# A minibinder against an archaeal DUF1922 protein

The surface this binder covers, on an archaeal DUF1922 domain-containing protein, consists of a few strands and their flanking loops. It mixes hydrophobic side chains with lysines and arginines.

Target sequence: MAEGRPRLRGYVCTVCGKKVWAMRRPTICPACESVGVFRKTDDYRIACERKECKHNVGGQYCKLKSPGIEGDRCSDFEPRKP

Starting binder, 82 residues: LSFDELLRAVRNGVMRARMIVPVKDNEYEITVVKRFNKKKGSYEYWIIIYHKKDGEYFVPVRSSSMDAINFLIEFYDGLMNQ

Here is the predicted structure of the unmutated complex.
């Protein structure tokens, strides 16, 4: 577990099946606009600032479900090519 | 919208603004929605990030337009430097 890094919890829309990663339960589905339709999952995405990693999204988070983070290192780090 | 137009819309208090991020295969779509939070008594900015390739959403929420703008600048910079 990467201590000190914020997490986005996984929610699944029970109407359209779209997955949303958020800090709290969304009130409206961004895909189908249904209200109050999200179910909480046990999945998370980990915040990561290493934008040079191919799995990183905008310097904000990692696309991998369970990145191998050990302190300041990550065993799943793969550099992007320019 | 262009990125500058998106930031301007958020700064001007527009309720909804959207752009497609101009990377190779248009992997990301950003929609900013200004929503009133009844429990807090104030507006929030929902930053709805759609990952086209994965079919998933990430929805960070910010409490002010300035925080939303700062997030968008960092996120967009991260995507364009990939």
């Amino acid at each position: 577990m990467a201590e000190g890094r914020p997490r986005l919890r996984g929610y699944v829309c029970t109407v359209c099946g779209k997955k949303v990663w958020a800090m709290r339960r969304p009130t409206i589905c961004p895909a189908c606009e249904s209200v109050g339709v999200f179910r909480k999952t046990d999945d998370y995405r980990i915040a990561c600032e290493r934008k040079e990693c191919k799995h990183n999204v905008g310097g904000q988070y990692c696309k991998l479900k369970s990145p191998g983070i050990e302190g300041d290192r990550c065993s799943d780090f793969e550099p992007r090519k320019p | 919208l262009s990125f500058d137009e998106l930031l301007r819309a958020v700064r001007n208090g527009v309720m909804r603004a959207r752009m497609i991020v101009p990377v190779k295969d248009n992997e990301y779509e950003i929609t900013v929605v200004k929503r009133f939070n009844k429990k807090k008594g104030s507006y929030e900015y929902w930053i709805i990030i759609y990952h086209k390739k994965d079919g998933e959403y990430f929805v960070p929420v910010r409490s002010s337009s300035m925080d939303a703008i700062n997030f968008l600048i960092e996120f967009y910079d991260g995507l364009m430097n990939q």

All structures and binding changes here are computed, not measured in the lab.

The binder's fourth strand initially pairs with the target backbone at K19 and W21. Its second and third strands face the target loop from R24 to P30, and its second helix lies against target V57, G58 and Q60. Each mutant is made from, and compared with, the best design so far. Edits always refer to binder residues.

## The periphery and the face of the sheet

In the L6->F, S63->K mutant, predicted recognition of the target is far poorer than in the starting design. Neither original residue, in the first helix and a loop respectively, touches the target steadily. The mutant cannot be placed reliably, and the contacts do not explain why.

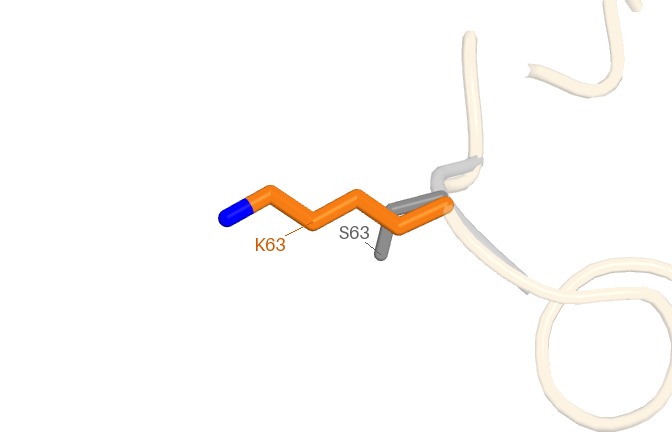
The S63->K edit overlaid on the earlier pose, old side chain gray and new orange, with no target residue (blue in these close-ups) near enough to draw. Throughout, dashed lines are the polar contacts of just the one model drawn; only those that persist from model to model count as bonds in the text.

With R35->E and P60->F in place, the binder is expected to bind far better. On the second strand, binder position 35 trades packing on target I28 for packing and a hydrogen bond with T27. On the fourth, a proline without steady contacts becomes a ring lying against target L8, Q60 and Y61, plausibly burying exposed surface. Neither edit is isolated, and both are carried forward in the best design so far.

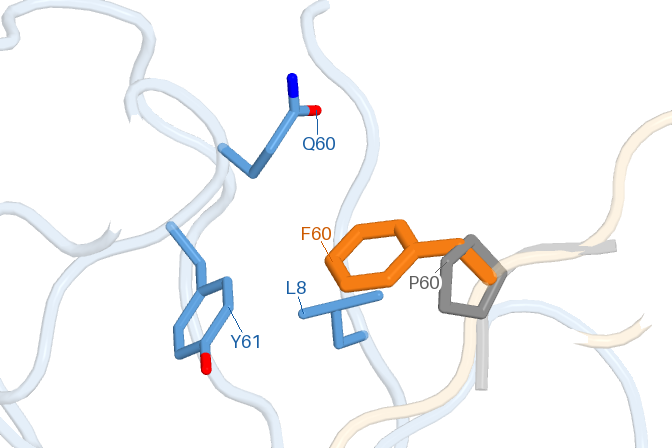
The P60->F edit with target L8, Q60 and Y61.

In the E35->N, F75->P mutant, the modelled interaction is weakened. Binder N35 loses the bond to target T27. Binder F75 spans target V57, G58, Q60 and Y61, whereas proline reaches only G58 and may also distort the second helix.

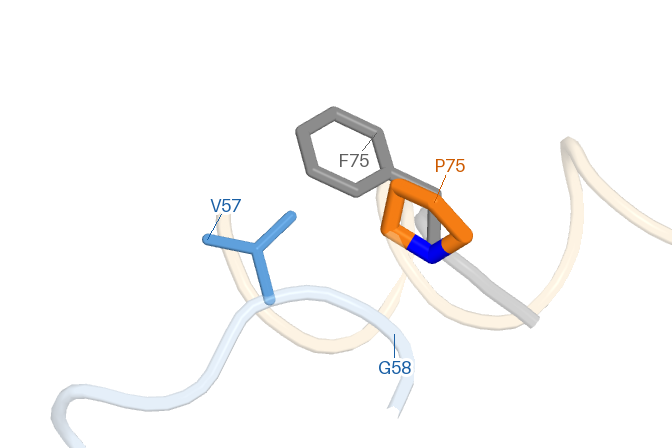
The F75->P edit with target V57 and G58, the old binder overlaid on the new pose.

## The paired strand and its neighbours

According to the model, Y57->I with L79->S decreases binding. Binder I57 retains the backbone pairing with target W21 and packs on K18, V20 and P30, but misses A31, which the longer tyrosine reaches. Binder position 79, in the second helix, only grazes the target either way.

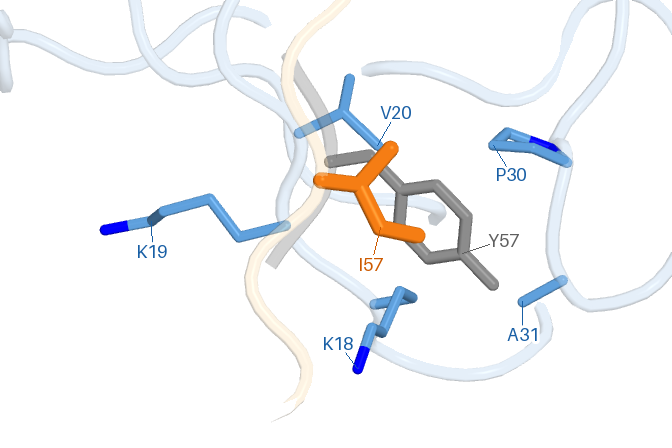
The Y57->I edit with target K18, K19, V20, P30 and A31.

In the F58->L, F60->I mutant, predicted recognition is much poorer. Binder position 58 loses target R45, while position 60 keeps L8 but loses Q60 and Y61. The smaller aliphatic side chains apparently cover less of this surface than flat rings do.

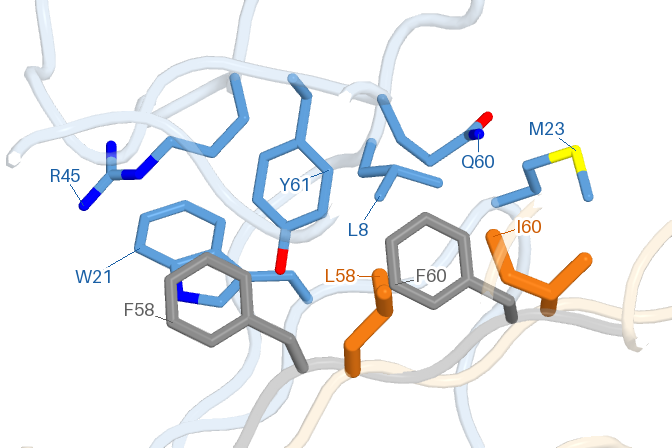
The F58->L and F60->I edits with target L8, W21, M23, R45, Q60 and Y61.

With V59->E and L79->Y, the binder is predicted to bind far worse. Binder E59 keeps the valine's contacts with target V20 and W21 and adds P26, while Y79 settles against target V57. Added contact need not help: a carboxylate between valine and proline probably sheds water without finding a compensating charge.

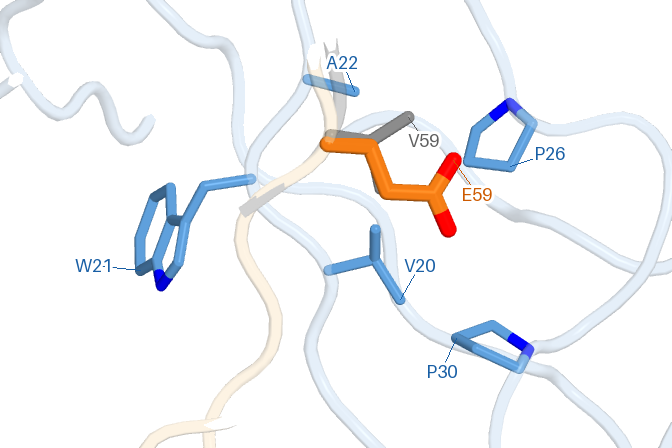
The V59->E edit with target V20, W21, A22, P26 and P30.

In the W46->R, G55->Y mutant, the computed interaction is greatly weakened. Binder W46, on the third strand, rests on target R24 and P26. Arginine exchanges that packing for a hydrogen bond to the target I28 backbone and brings positive charge to an already basic loop. Binder Y55, like the glycine, only brushes target K18.

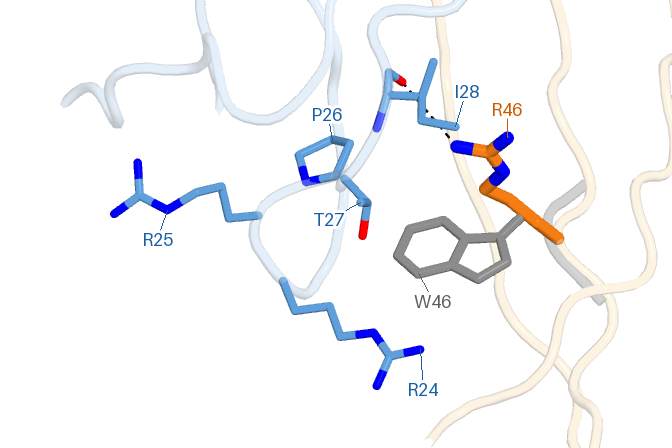
The W46->R edit with target R24, R25, P26, T27 and I28.

The model indicates that I48->L with F60->L decreases binding. On the third strand, binder L48 largely loses the isoleucine's hold on target P30. Binder L60 touches target L8 and M23 but gives up Q60 and Y61. Both sites remain hydrophobic, so shape seems to matter too.

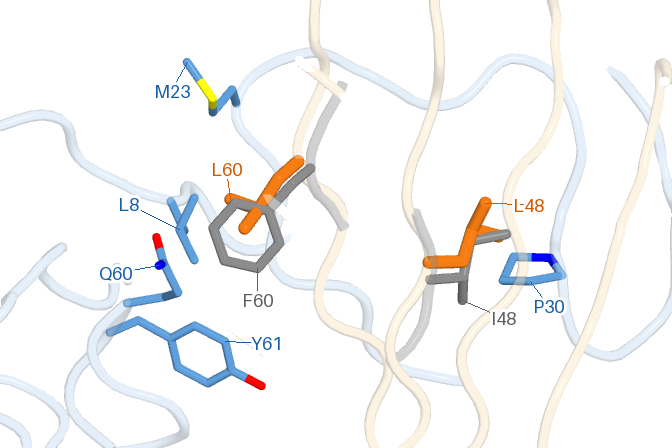
The F60->L and I48->L edits with target L8, M23, P30, Q60 and Y61.

In the E35->Q, Y57->L mutant, predicted recognition is far poorer. The binder docks differently: its L57 pairs with the backbone of target R45 instead of W21 and packs on target W21 and Y44, while its Q35 has no bond to target T27. Losing the tyrosine may loosen the strand's anchorage, although the rearrangement cannot be assigned to either edit.

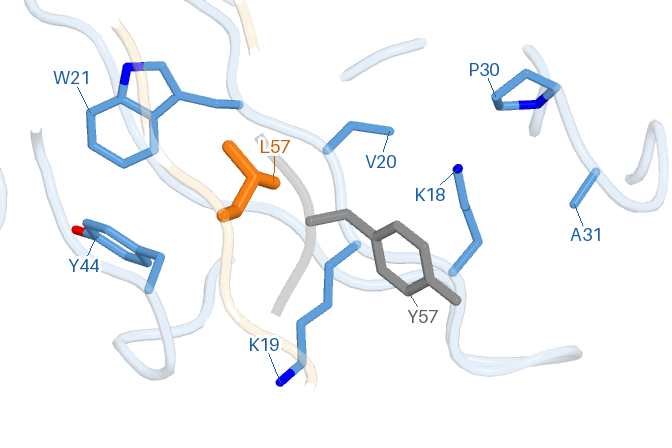
The Y57->L edit with target K18, K19, V20, W21, P30, A31 and Y44.

With F60->R and E74->Y, the binder is expected to bind much worse. No dependable pose emerges, so the new contacts are unknown. Binder E74, in the second helix, only skims the target, whereas F60 covers target L8, Q60 and Y61, a largely nonpolar patch that may tolerate charge poorly.

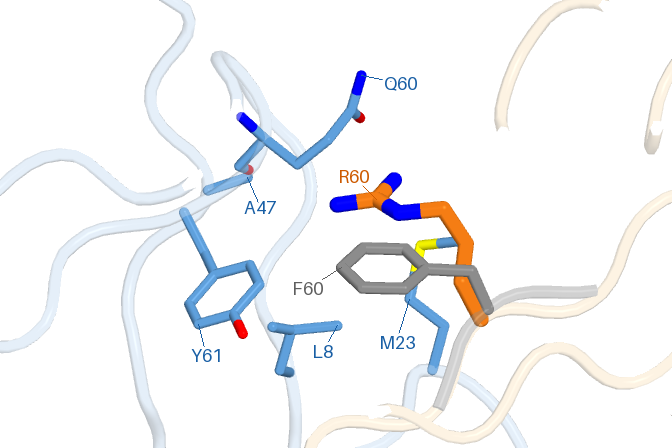
The F60->R edit overlaid on the earlier pose, with target L8, M23, A47, Q60 and Y61.

In the N26->D, V59->M mutant, the modelled interaction is strengthened. Binder position 26 has no lasting target contact before or after. Binder M59 preserves the contacts with target V20 and W21 and extends to P26 and P30. Glutamate also reaches target P26, but methionine does so without charge, which probably suits this nonpolar site. Both edits enter the best design so far.

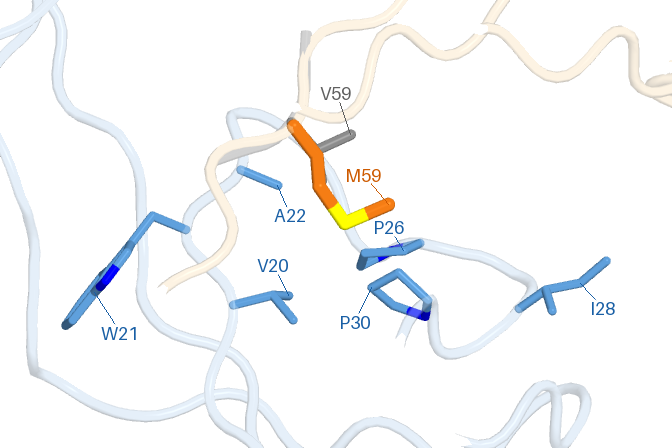
The V59->M edit with target V20, W21, A22, P26, I28 and P30.

## The target's loops and aromatic patch

According to the model, E35->D with E44->Q leaves binding about the same. Binder D35 still hydrogen-bonds to target T27, and Q44, on the third strand, replaces a salt bridge to target R24 with a hydrogen bond. Polar pairing seems sufficient here, and the edits are not kept.

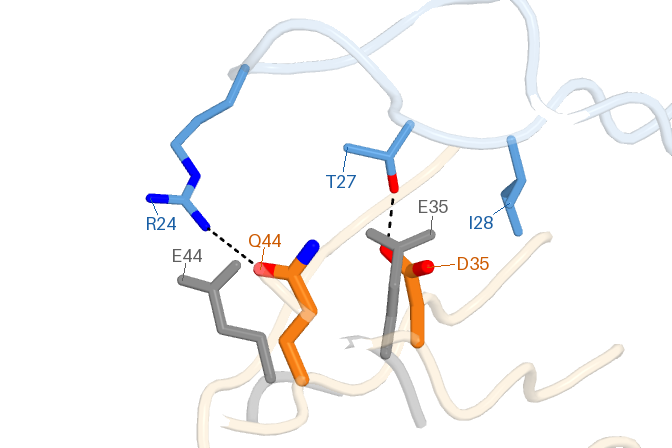
The E35->D and E44->Q edits with target R24, T27 and I28.

In the L1->Q, G78->A mutant, predicted recognition is improved. Binder position 1 makes no steady target contact in either form. In the second helix, alanine turns glycine's glancing approach to target K51 and G58 into packing. Its methyl group may both fill a gap and steady the helix. Both edits join the best design so far.

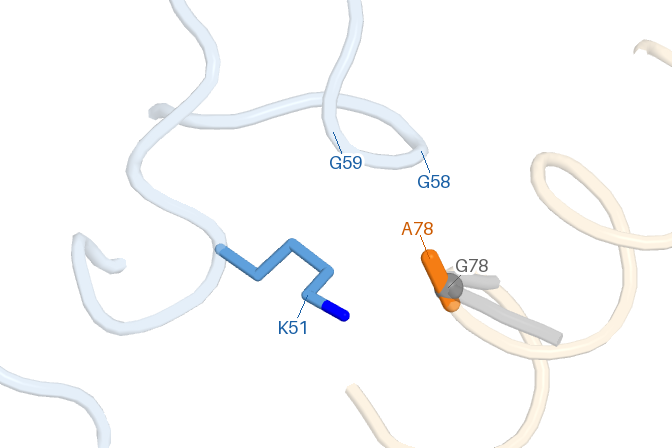
The G78->A edit with target K51, G58 and G59.

With E35->R and H51->D, the binder is expected to bind about equally well. Binder R35 hydrogen-bonds to target T27 despite the charge reversal, and packs on I28. On the third strand, binder D51 gives up the histidine's hydrogen bond and packing with target Y61 for a salt bridge to K63, which binder D26 also engages. Gains and losses may cancel, and the best design so far is unchanged.

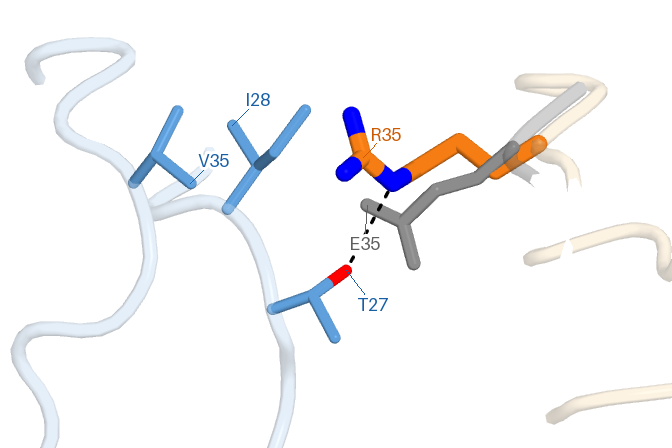
The E35->R edit with target T27, I28 and V35.

In the F58->V, Q82->N mutant, the computed interaction is much weaker. Binder V58 keeps target W21 and Y61 but falls short of L8 and R45. At the binder's end, the shorter N82 loses the bond to the target N56 backbone and the packing on R80, though its backbone bonds to R80. New contacts from binder H51 and E56 apparently do not compensate.

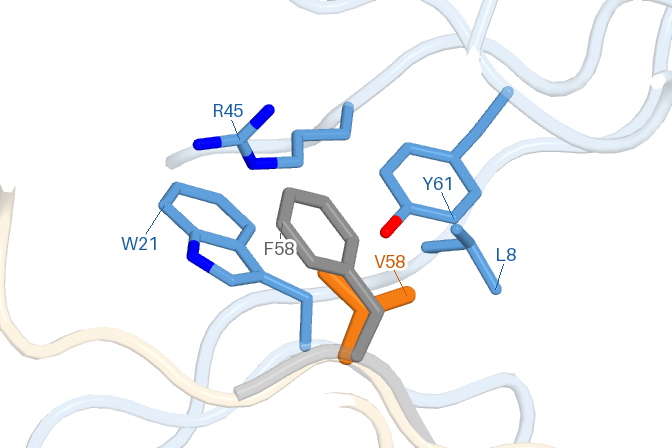
The F58->V edit with target L8, W21, R45 and Y61.

The model predicts that F60->I with F71->N sharply decreases binding. The pose shifts, leaving binder I60 just grazing target V20, and N71 without the phenylalanine's contact with target Q60. Binder F58 and F75 also lose contacts, suggesting that these rings support one another.

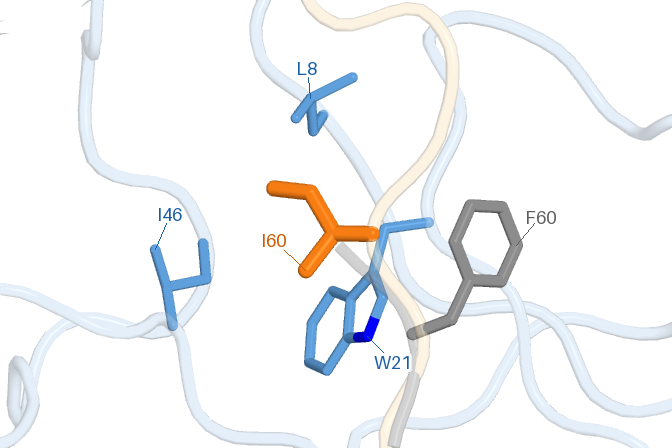
The F60->I edit with target L8, W21 and I46, the old binder overlaid on the new pose.

## The interface as a whole

The best design overall carries L1->Q, N26->D, R35->E, V59->M, P60->F and G78->A. It has a confidently modelled interface and is predicted to bind far better than the start.

Final binder: QSFDELLRAVRNGVMRARMIVPVKDDEYEITVVKEFNKKKGSYEYWIIIYHKKDGEYFMFVRSSSMDAINFLIEFYDALMNQ

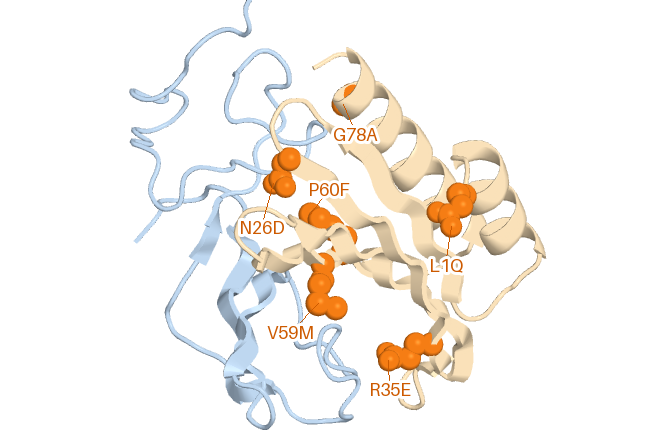
The final complex, with the target pale blue, the binder pale orange and side chains that differ from the start as orange spheres.

Because every mutant pairs two edits, the preferences of individual positions are inferences. The predictions favor a binder strand paired with target W21, carrying Y57 against target K18, V20, P30 and A31, and a long, uncharged M59 reaching target P26 and P30. Binder F58 and F60 cover the patch around target L8 and Y61.

Around this strand, they favor binder W46 and I48 against the target's proline-bearing loop, F71 and F75 against target Q60, and a small A78 beside target K51 and G58. Binder positions 35 and 44 appear more permissive, accepting different side chains that hydrogen-bond to target T27 and R24 respectively.

The predictions argue against shrinking the binder's aromatic side chains, placing charge at its positions 46, 59 or 60, and putting proline into its second helix.